Student: The target is an NAD(P)H-dependent oxidoreductase from Snodgrassella: MLIIIGHPDIEYSLVNKRWIEEVKKFPEKFTVHELYQSYPDGKIDVEKEQALVEVQGSLIWQFPVYWFNCPPLMKQWFDDVLTYGWAYGSRGTQLKDRKIGLAVSMGSLEQDYQAPYDLTAVLRPYEMTLHYVKANYQGAFSLFGANTDASLVTITPQAINQSAADFIEFLNKFYNMLNHEQGY

The starting design is a 65-residue minibinder: SLDVNPYSEDLLATLAIAAARGIELDELAGGDPEQARRIRAALDVLVKRTKNPKIRALFERMRDR

Predicted starting complex, target first:
């Protein structure tokens, strides 16, 4: 499974950093790819990104929600990597039937995400992208109240640690082992 | 070729691209037998982890040469 992370400042993220630390305990299952660490100049190597996706089975796109969207480099990954004849078009089948999930963190509380402006509405552009490339969308893993400002801390260390265990459980629902055929 | 960690995403991408271009394992090793052994061991791991059958076959061919 490939986990592509678009976090501009992961060293100061209590949640996204903790999730990746937990994932890294299972390197035979999960490959972690940090976009901002890999491309500090913002110049995405499309051939490299496409090769990573082609070798892996299932995918996770992981990012903090900033202004109800992904960070700029994660958006650039979608624009640059999802090319005609690779991701879409009659010959563009690299994501077809592939199991893909989202992993998102929000600094705001769940109560601030009310219908019609709920998390489902915020994530709809990514669902539309996955539908267009004919992927098998697995849903989103989410955590609210992921604020690193000590004066605004609404999440406990225990809840952060529990979220890391829950994240592994989420990934295991559609993780592809060599002995198990899944949407690829 | 400095870091031959089979769980590295950089090695995974490098070997996938090299295999698709038909680059030989000994060329990647720069003629170093120890580096060739490390790359071959990494390919053993990647063959087990690669779900794409075309890419898996390219890794097998690179390893077995």
């Amino acid at each position: 499974m490939l986990i592509i992370i678009g976090h501009p400042d992961i060293e100061y993220s209590l949640v996204n950093k903790r999730w990746i630390e937990e994932v890294k305990k299972f390197p035979e299952k999960f490959t972690v790819h940090e976009l901002y660490q890999s491309y500090p100049d913002g110049k995405i190597d499309v051939e490299k990104e496409q090769a990573l996706v082609e070798v892996q089975g299932s995918l996770i796109w992981q990012f903090p929600v900033y202004w109800f969207n992904c960070p700029p480099l994660m958006k650039q990954w979608f624009d640059d990597v999802l090319t005609y004849g690779w991701a879409y078009g009659s010959r563009g089948t690299q994501l077809k039937d592939r199991k893909i999930g989202l992993a998102v963190s929000m600094g705001s509380l769940e109560q601030d995400y009310q219908a019609p402006y709920d998390l489902t509405a915020v994530l709809r552009p990514y669902e539309m992208t996955l539908h267009y490339v004919k992927a098998n969308y697995q849903g989103a893993f989410s955590l609210f109240g992921a604020n690193t400002d000590a004066s605004l801390v609404t999440i406990t260390p225990q809840a952060i640690n529990q979220s890391a265990a829950d994240f592994i459980e989420f990934l295991n629902k559609f993780y592809n082992m060599l002995n198990h055929e899944q949407g690829y | 070729s400095l870091d031959v960690n089979p769980y590295s995403e950089d090695l995974l991408a490098t070997l996938a691209i090299a295999a698709a271009r038909g680059i030989e394992l000994d060329e990647l090793a720069g003629g170093d037998p120890e580096q060739a052994r490390r790359i071959r061991a990494a390919l053993d791991v990647l063959v087990k982890r690669t779900k794409n059958p075309k890419i898996r076959a390219l890794f097998e061919r690179m390893r077995d040469r």

All structures and binding outcomes here are predictions from modeled complexes, not measurements.

In the first round, could the binder mutation N52W weaken the interaction with the target?

Tutor: Yes, it is predicted to weaken it. The binder's N52 sits in a loop, where it hydrogen-bonds to the target's Y184 and rests against it. With tryptophan, the binder cannot be placed reliably. The large ring may not fit where a small amide does.

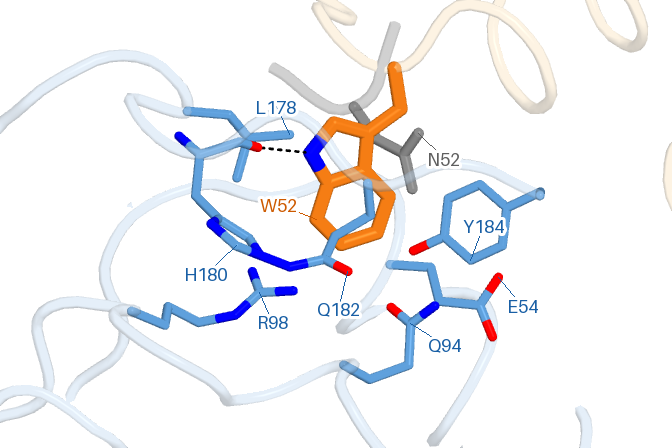
N52W near the target's E54, L178 and Y184, with the old side chain gray, the new one orange and target residues blue. The close-ups each come from a single predicted structure, whose polar contacts are dashed; the text goes by what most predictions agree on, which may be fewer bonds.

Student: Rate I17Y: helps, hurts, or neutral?

Tutor: Hurts, according to the prediction. I17, in the binder's first helix, lies against the target's E47 and A51. The tyrosine variant has no dependable modeled position, so it is only an inference that the ring is too bulky there.

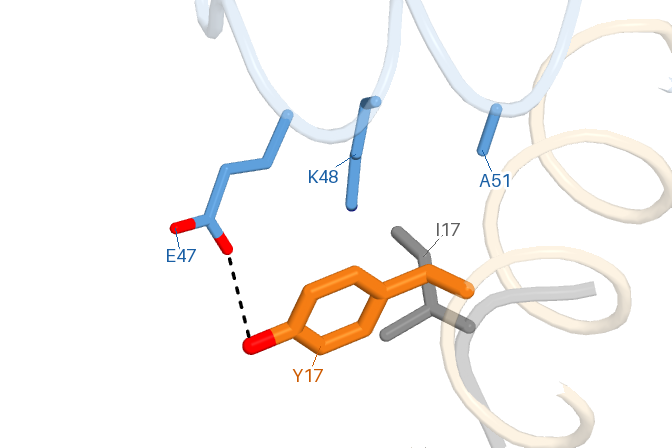
I17Y with the target's E47, K48 and A51.

Student: Relative to the baseline, would I17A be expected to raise or lower binding?

Tutor: Lower it, most likely. This complex is uncertain too, but alanine's methyl group probably cannot cover the target's E47 and A51 as isoleucine does. Both enlarging and shrinking this side chain fare worse.

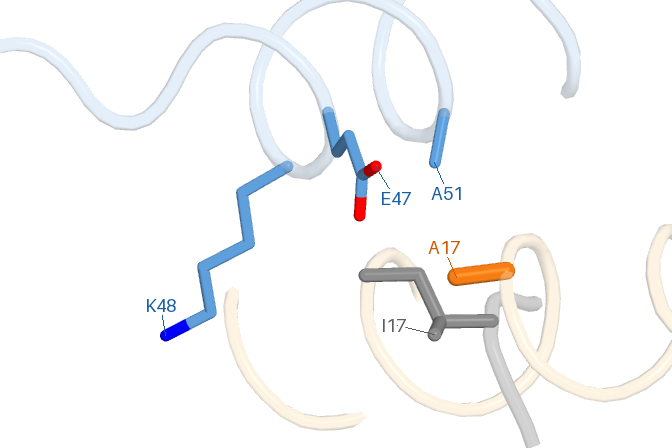
I17A beside the target's E47, K48 and A51.

Student: Hypothetically, would R49Q make this binder worse at binding the target or better?

Tutor: Worse, in the model. R49, in the binder's third helix, hydrogen-bonds to the target's T31. Glutamine can form hydrogen bonds as well, but it is shorter and uncharged and may not reach. No trustworthy structure emerges to confirm that.

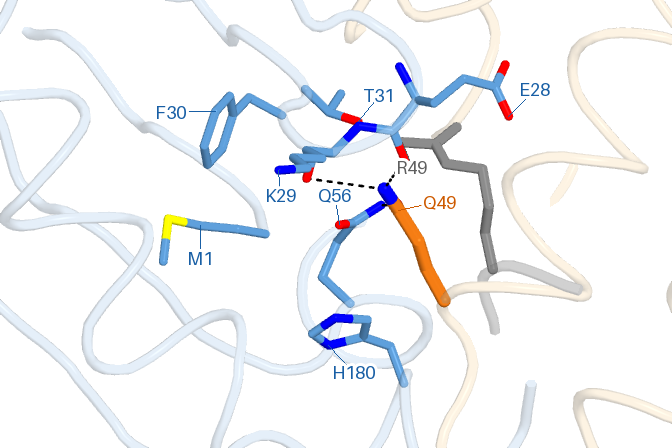
R49Q with the target's E28, F30 and T31.

Student: Can you tell me whether L12Q improves or worsens binding?

Tutor: It is expected to worsen it. L12, in the binder's first helix, nestles against the target's L52 and V55. The variant's placement is unresolved, but a polar amide would plausibly give up water on this hydrophobic patch and get little in return.

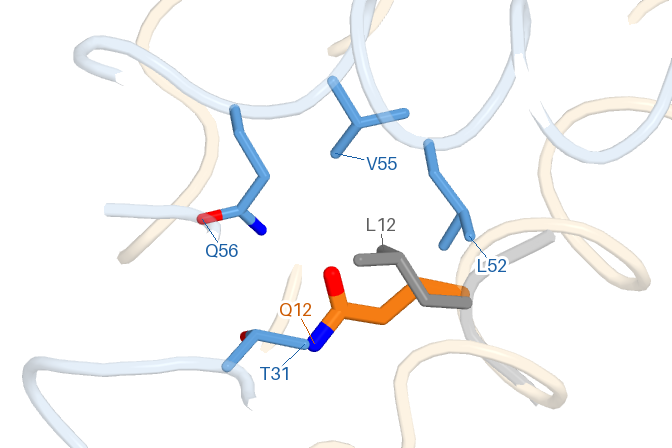
L12Q laid onto the earlier design's pose, with the target's L52, V55 and Q56.

Student: Say whether L12I raises binding.

Tutor: It does, by prediction, and L12I joins the baseline. Isoleucine touches the target's L52 and V55 just as leucine does, so the contacts alone don't explain the gain. It stays hydrophobic while branching closer to the backbone, which may suit the shape of the patch.

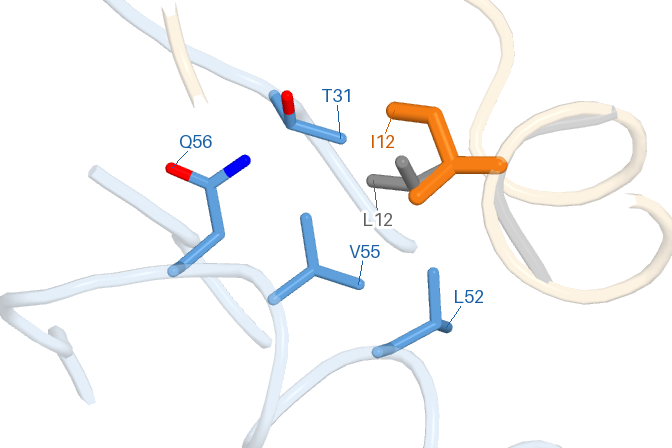
L12I with the target's T31, L52, V55 and Q56.

Student: Could T50F weaken the interaction with the target?

Tutor: Yes, the model suggests it does. The binder's loop residue T50 only grazes the target's V55, whereas phenylalanine presses against both V55 and Q56. The binder's I55 also gains contact with the target's V55. However, binder I12 loses target V55, binder K51 loses target G57, and binder N52 loses a hydrogen bond to the backbone of target E54. Making room for the ring seems to cost more than it adds.

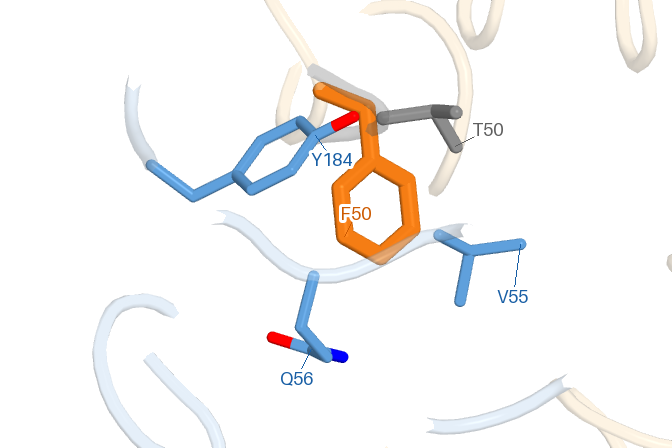
T50F with the target's V55, Q56 and Y184.

Student: How would you rate A13Q: helps, hurts, or neutral?

Tutor: Hurts, and the predicted loss is large. A13, in the binder's first helix, tucks against the target's K48 and L52. Glutamine yields no convincing bound arrangement, perhaps because the helix lies too close to the target for a longer side chain.

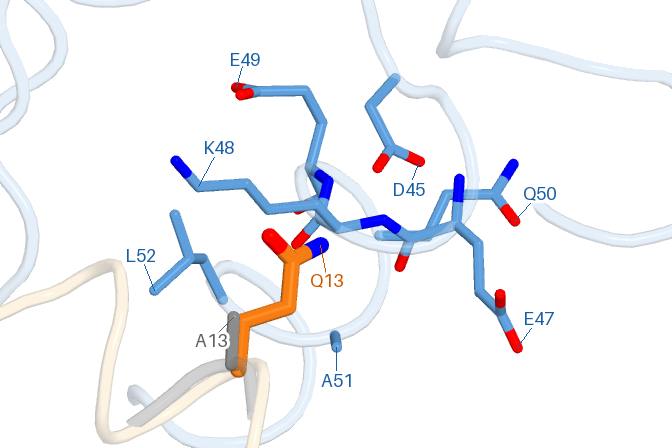
A13Q laid onto the earlier design's pose, with the target's K48, A51 and L52.

Student: Against the baseline, would Y7T be expected to raise or lower binding?

Tutor: Lower it, most likely by a lot. The binder's Y7 reaches from a loop to lie against the target's P27 and E28. Aromatic rings often stack well on proline, and threonine keeps a hydroxyl but lacks that broad face. This is a plausible cause, though the variant's position is uncertain.

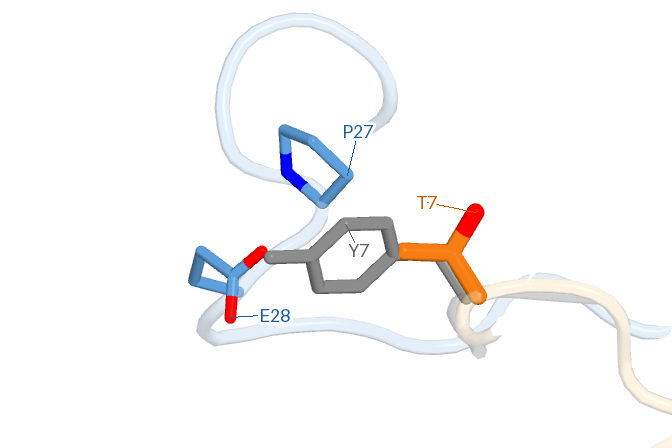
Y7T with the target's P27 and E28.

Student: Would A13L make this binder worse or better?

Tutor: Far worse, as modeled, with no reliable placement on the target. Leucine might seem a good partner for the target's L52 and the hydrocarbon stem of K48, the residues alanine touches. Yet it fares badly, like the polar glutamine, which points to size as the problem.

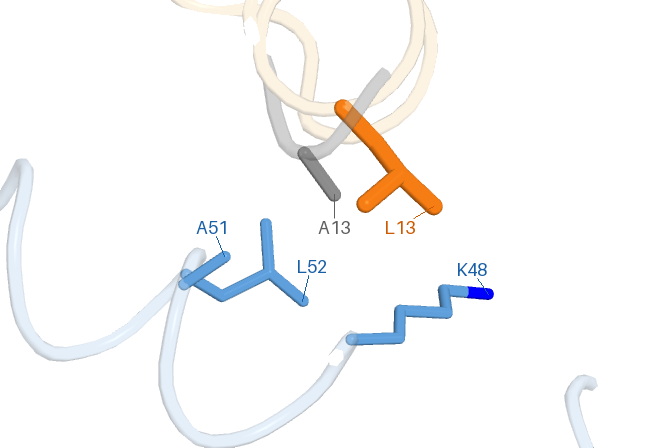
A13L with the target's K48, A51 and L52.

Student: Can you tell me whether E9S improves or worsens binding?

Tutor: It improves predicted binding greatly, and E9S is carried forward with L12I. E9, in the binder's first helix, rests on the target's H33 and L52. Serine keeps both contacts and adds a hydrogen bond to H33, although the binder's K51 loses touch with the target's G57. The short hydroxyl may meet the histidine at a good distance while removing a charge from beside the leucine.

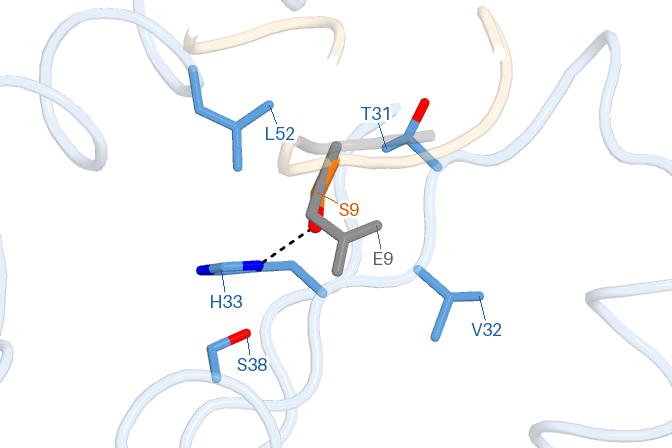
E9S with the target's T31, H33 and L52.

Student: Say whether I55K raises binding.

Tutor: It doesn't; it lowers it in the prediction. I55, in the binder's fourth helix, just brushes the target's E54 and V55. Lysine contacts both and forms a salt bridge with E54, but the binder's I12 and T50 both come away from the target's V55. The new charge pair apparently does not repay that lost packing.

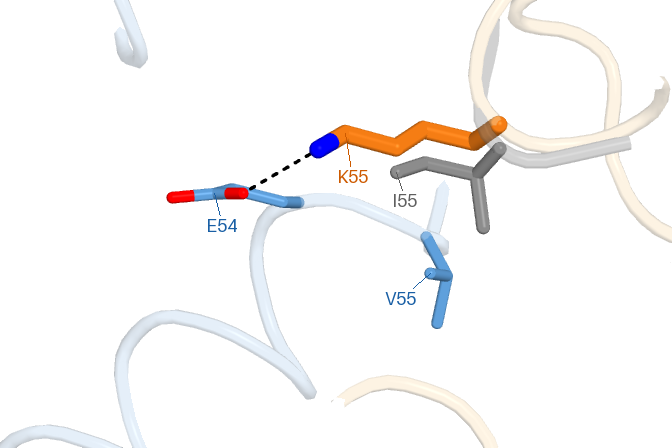
I55K with the target's E54 and V55.

Student: Could A13S weaken the interaction?

Tutor: Unlikely; predicted binding stays similar, and the baseline keeps alanine. Serine leans on the target's K48 as alanine does, probably because it is nearly as small. The binder's K51 gains a backbone-to-backbone hydrogen bond with the target's V55 and contact with G57, without a clear benefit.

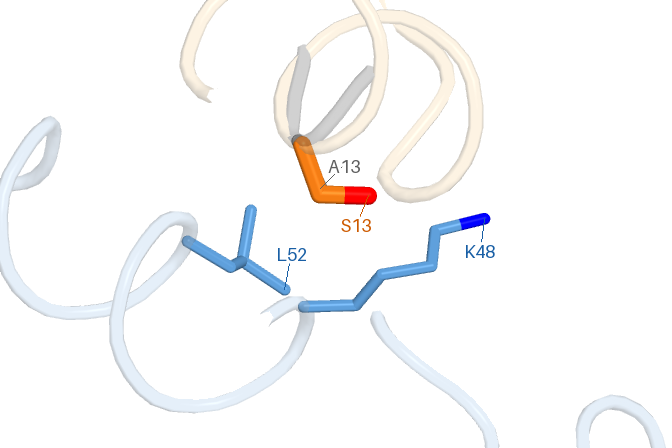
A13S with the target's K48 and L52.

Student: Rate K51P: helps, hurts, or neutral?

Tutor: Helps, the model suggests, so K51P enters the baseline. The binder's loop residue K51 touches only the target's L178, while proline fits against Q56 and G57 as well. Proline also restricts the backbone, which may hold the loop in a suitable shape.

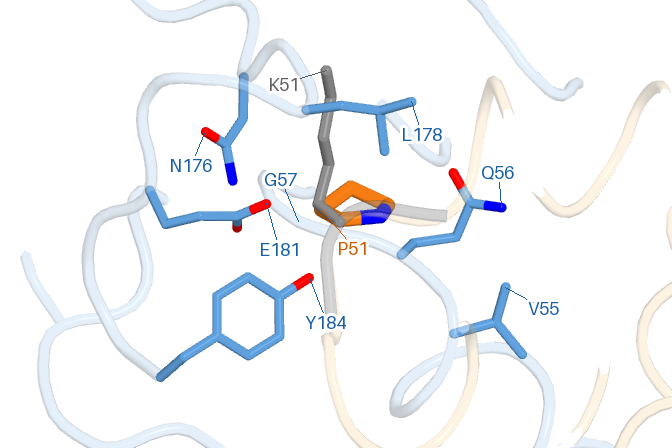
K51P with the target's Q56, G57 and L178.

Student: Relative to that baseline, would A13K be expected to raise or lower binding?

Tutor: Lower it sharply, most likely. The binder's A13 sits against the target's K48, and with lysine the model settles on no clear complex. Like charges may repel, but the uncharged glutamine and leucine also do badly, so crowding is the simpler explanation.

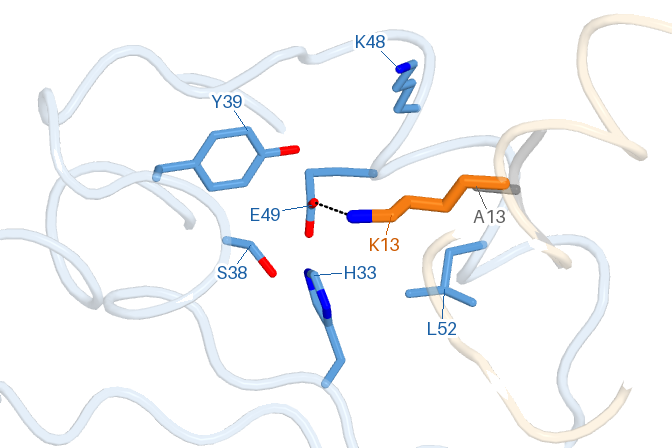
A13K with the target's K48, E49 and L52.

Student: Hypothetically, would P51I make binding worse or better?

Tutor: Much worse, by prediction. Proline meets the target's Q56, G57 and L178, whereas the isoleucine variant cannot be positioned with confidence. A hydrophobic side chain alone seems insufficient, which suggests that proline's compact ring or backbone constraint matters.

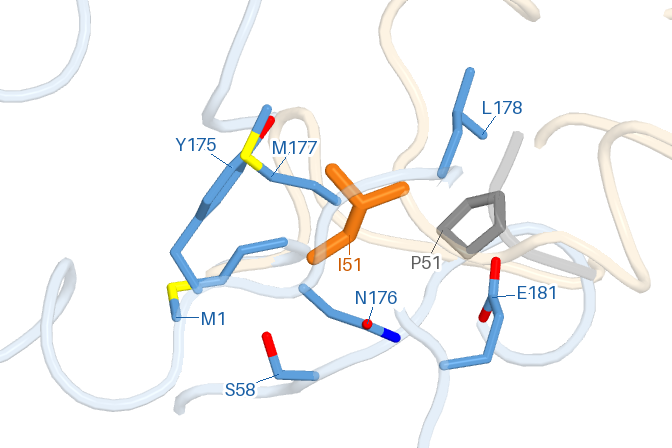
P51I laid onto the earlier design's pose, with the target's S58, N176 and L178.

Student: Can you tell me whether I17Y improves or worsens binding on the current baseline?

Tutor: It worsens predicted binding considerably. The binder's I17 now touches the target's E47, K48 and A51. Tyrosine keeps the first two and hydrogen-bonds to E47, but leaves A51, which the binder's A16 picks up. The binder's D10 trades its salt bridge with target K48 for a hydrogen bond to target S38, and binder P51 loses target G57 and L178. The ring appears to shift the binder, disturbing even distant contacts.

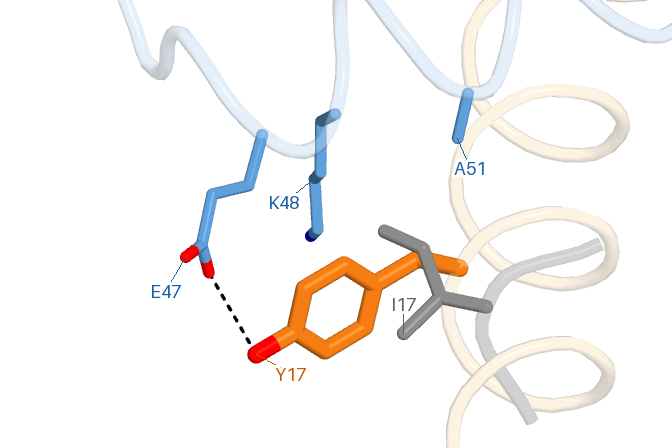
I17Y alongside the target's E47, K48 and A51.

Student: Which design ranks best overall?

Tutor: The one carrying E9S, L12I and K51P, which has a confidently modeled interface and is predicted to bind far better than the start. Its sequence is: SLDVNPYSSDLIATLAIAAARGIELDELAGGDPEQARRIRAALDVLVKRTPNPKIRALFERMRDR

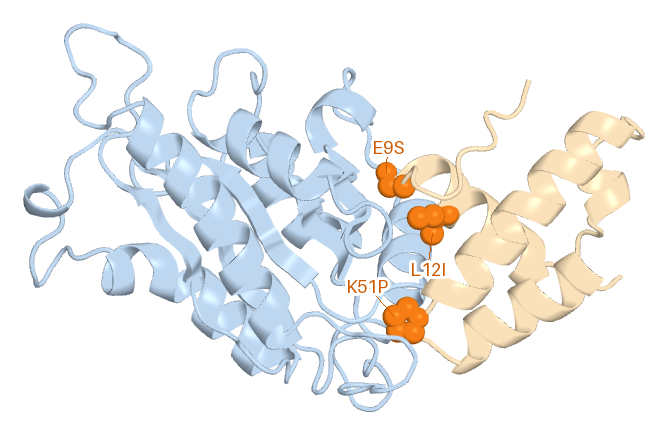
The whole final complex, with the target pale blue, the binder pale orange and the side chains changed by E9S, L12I and K51P as orange spheres.

Student: What does this target want from a binder?

Tutor: The predictions favor a first helix that fits closely against the target's helix from E47 to V55. On the binder, that means serine at 9 to hydrogen-bond with target H33, isoleucine at 12 for target L52 and V55, a small alanine or serine at 13, and isoleucine at 17 over target A51. The binder's D10 and R21 form salt bridges with the target's K48 and E47, though no round tests them directly.

Around that helix, the models prefer tyrosine at binder position 7 against target P27 and E28, arginine at 49 reaching target T31, proline at 51 against target Q56, G57 and L178, and asparagine at 52 beside target Y184.

They disfavor long side chains at binder position 13, a polar glutamine at 12, tyrosine or alanine at 17, large rings at 50 or 52, isoleucine at 51 and lysine at 55. Here an added contact or salt bridge tends to rank worse when it comes at the cost of existing packing, particularly that of the binder's I12 on the target's V55.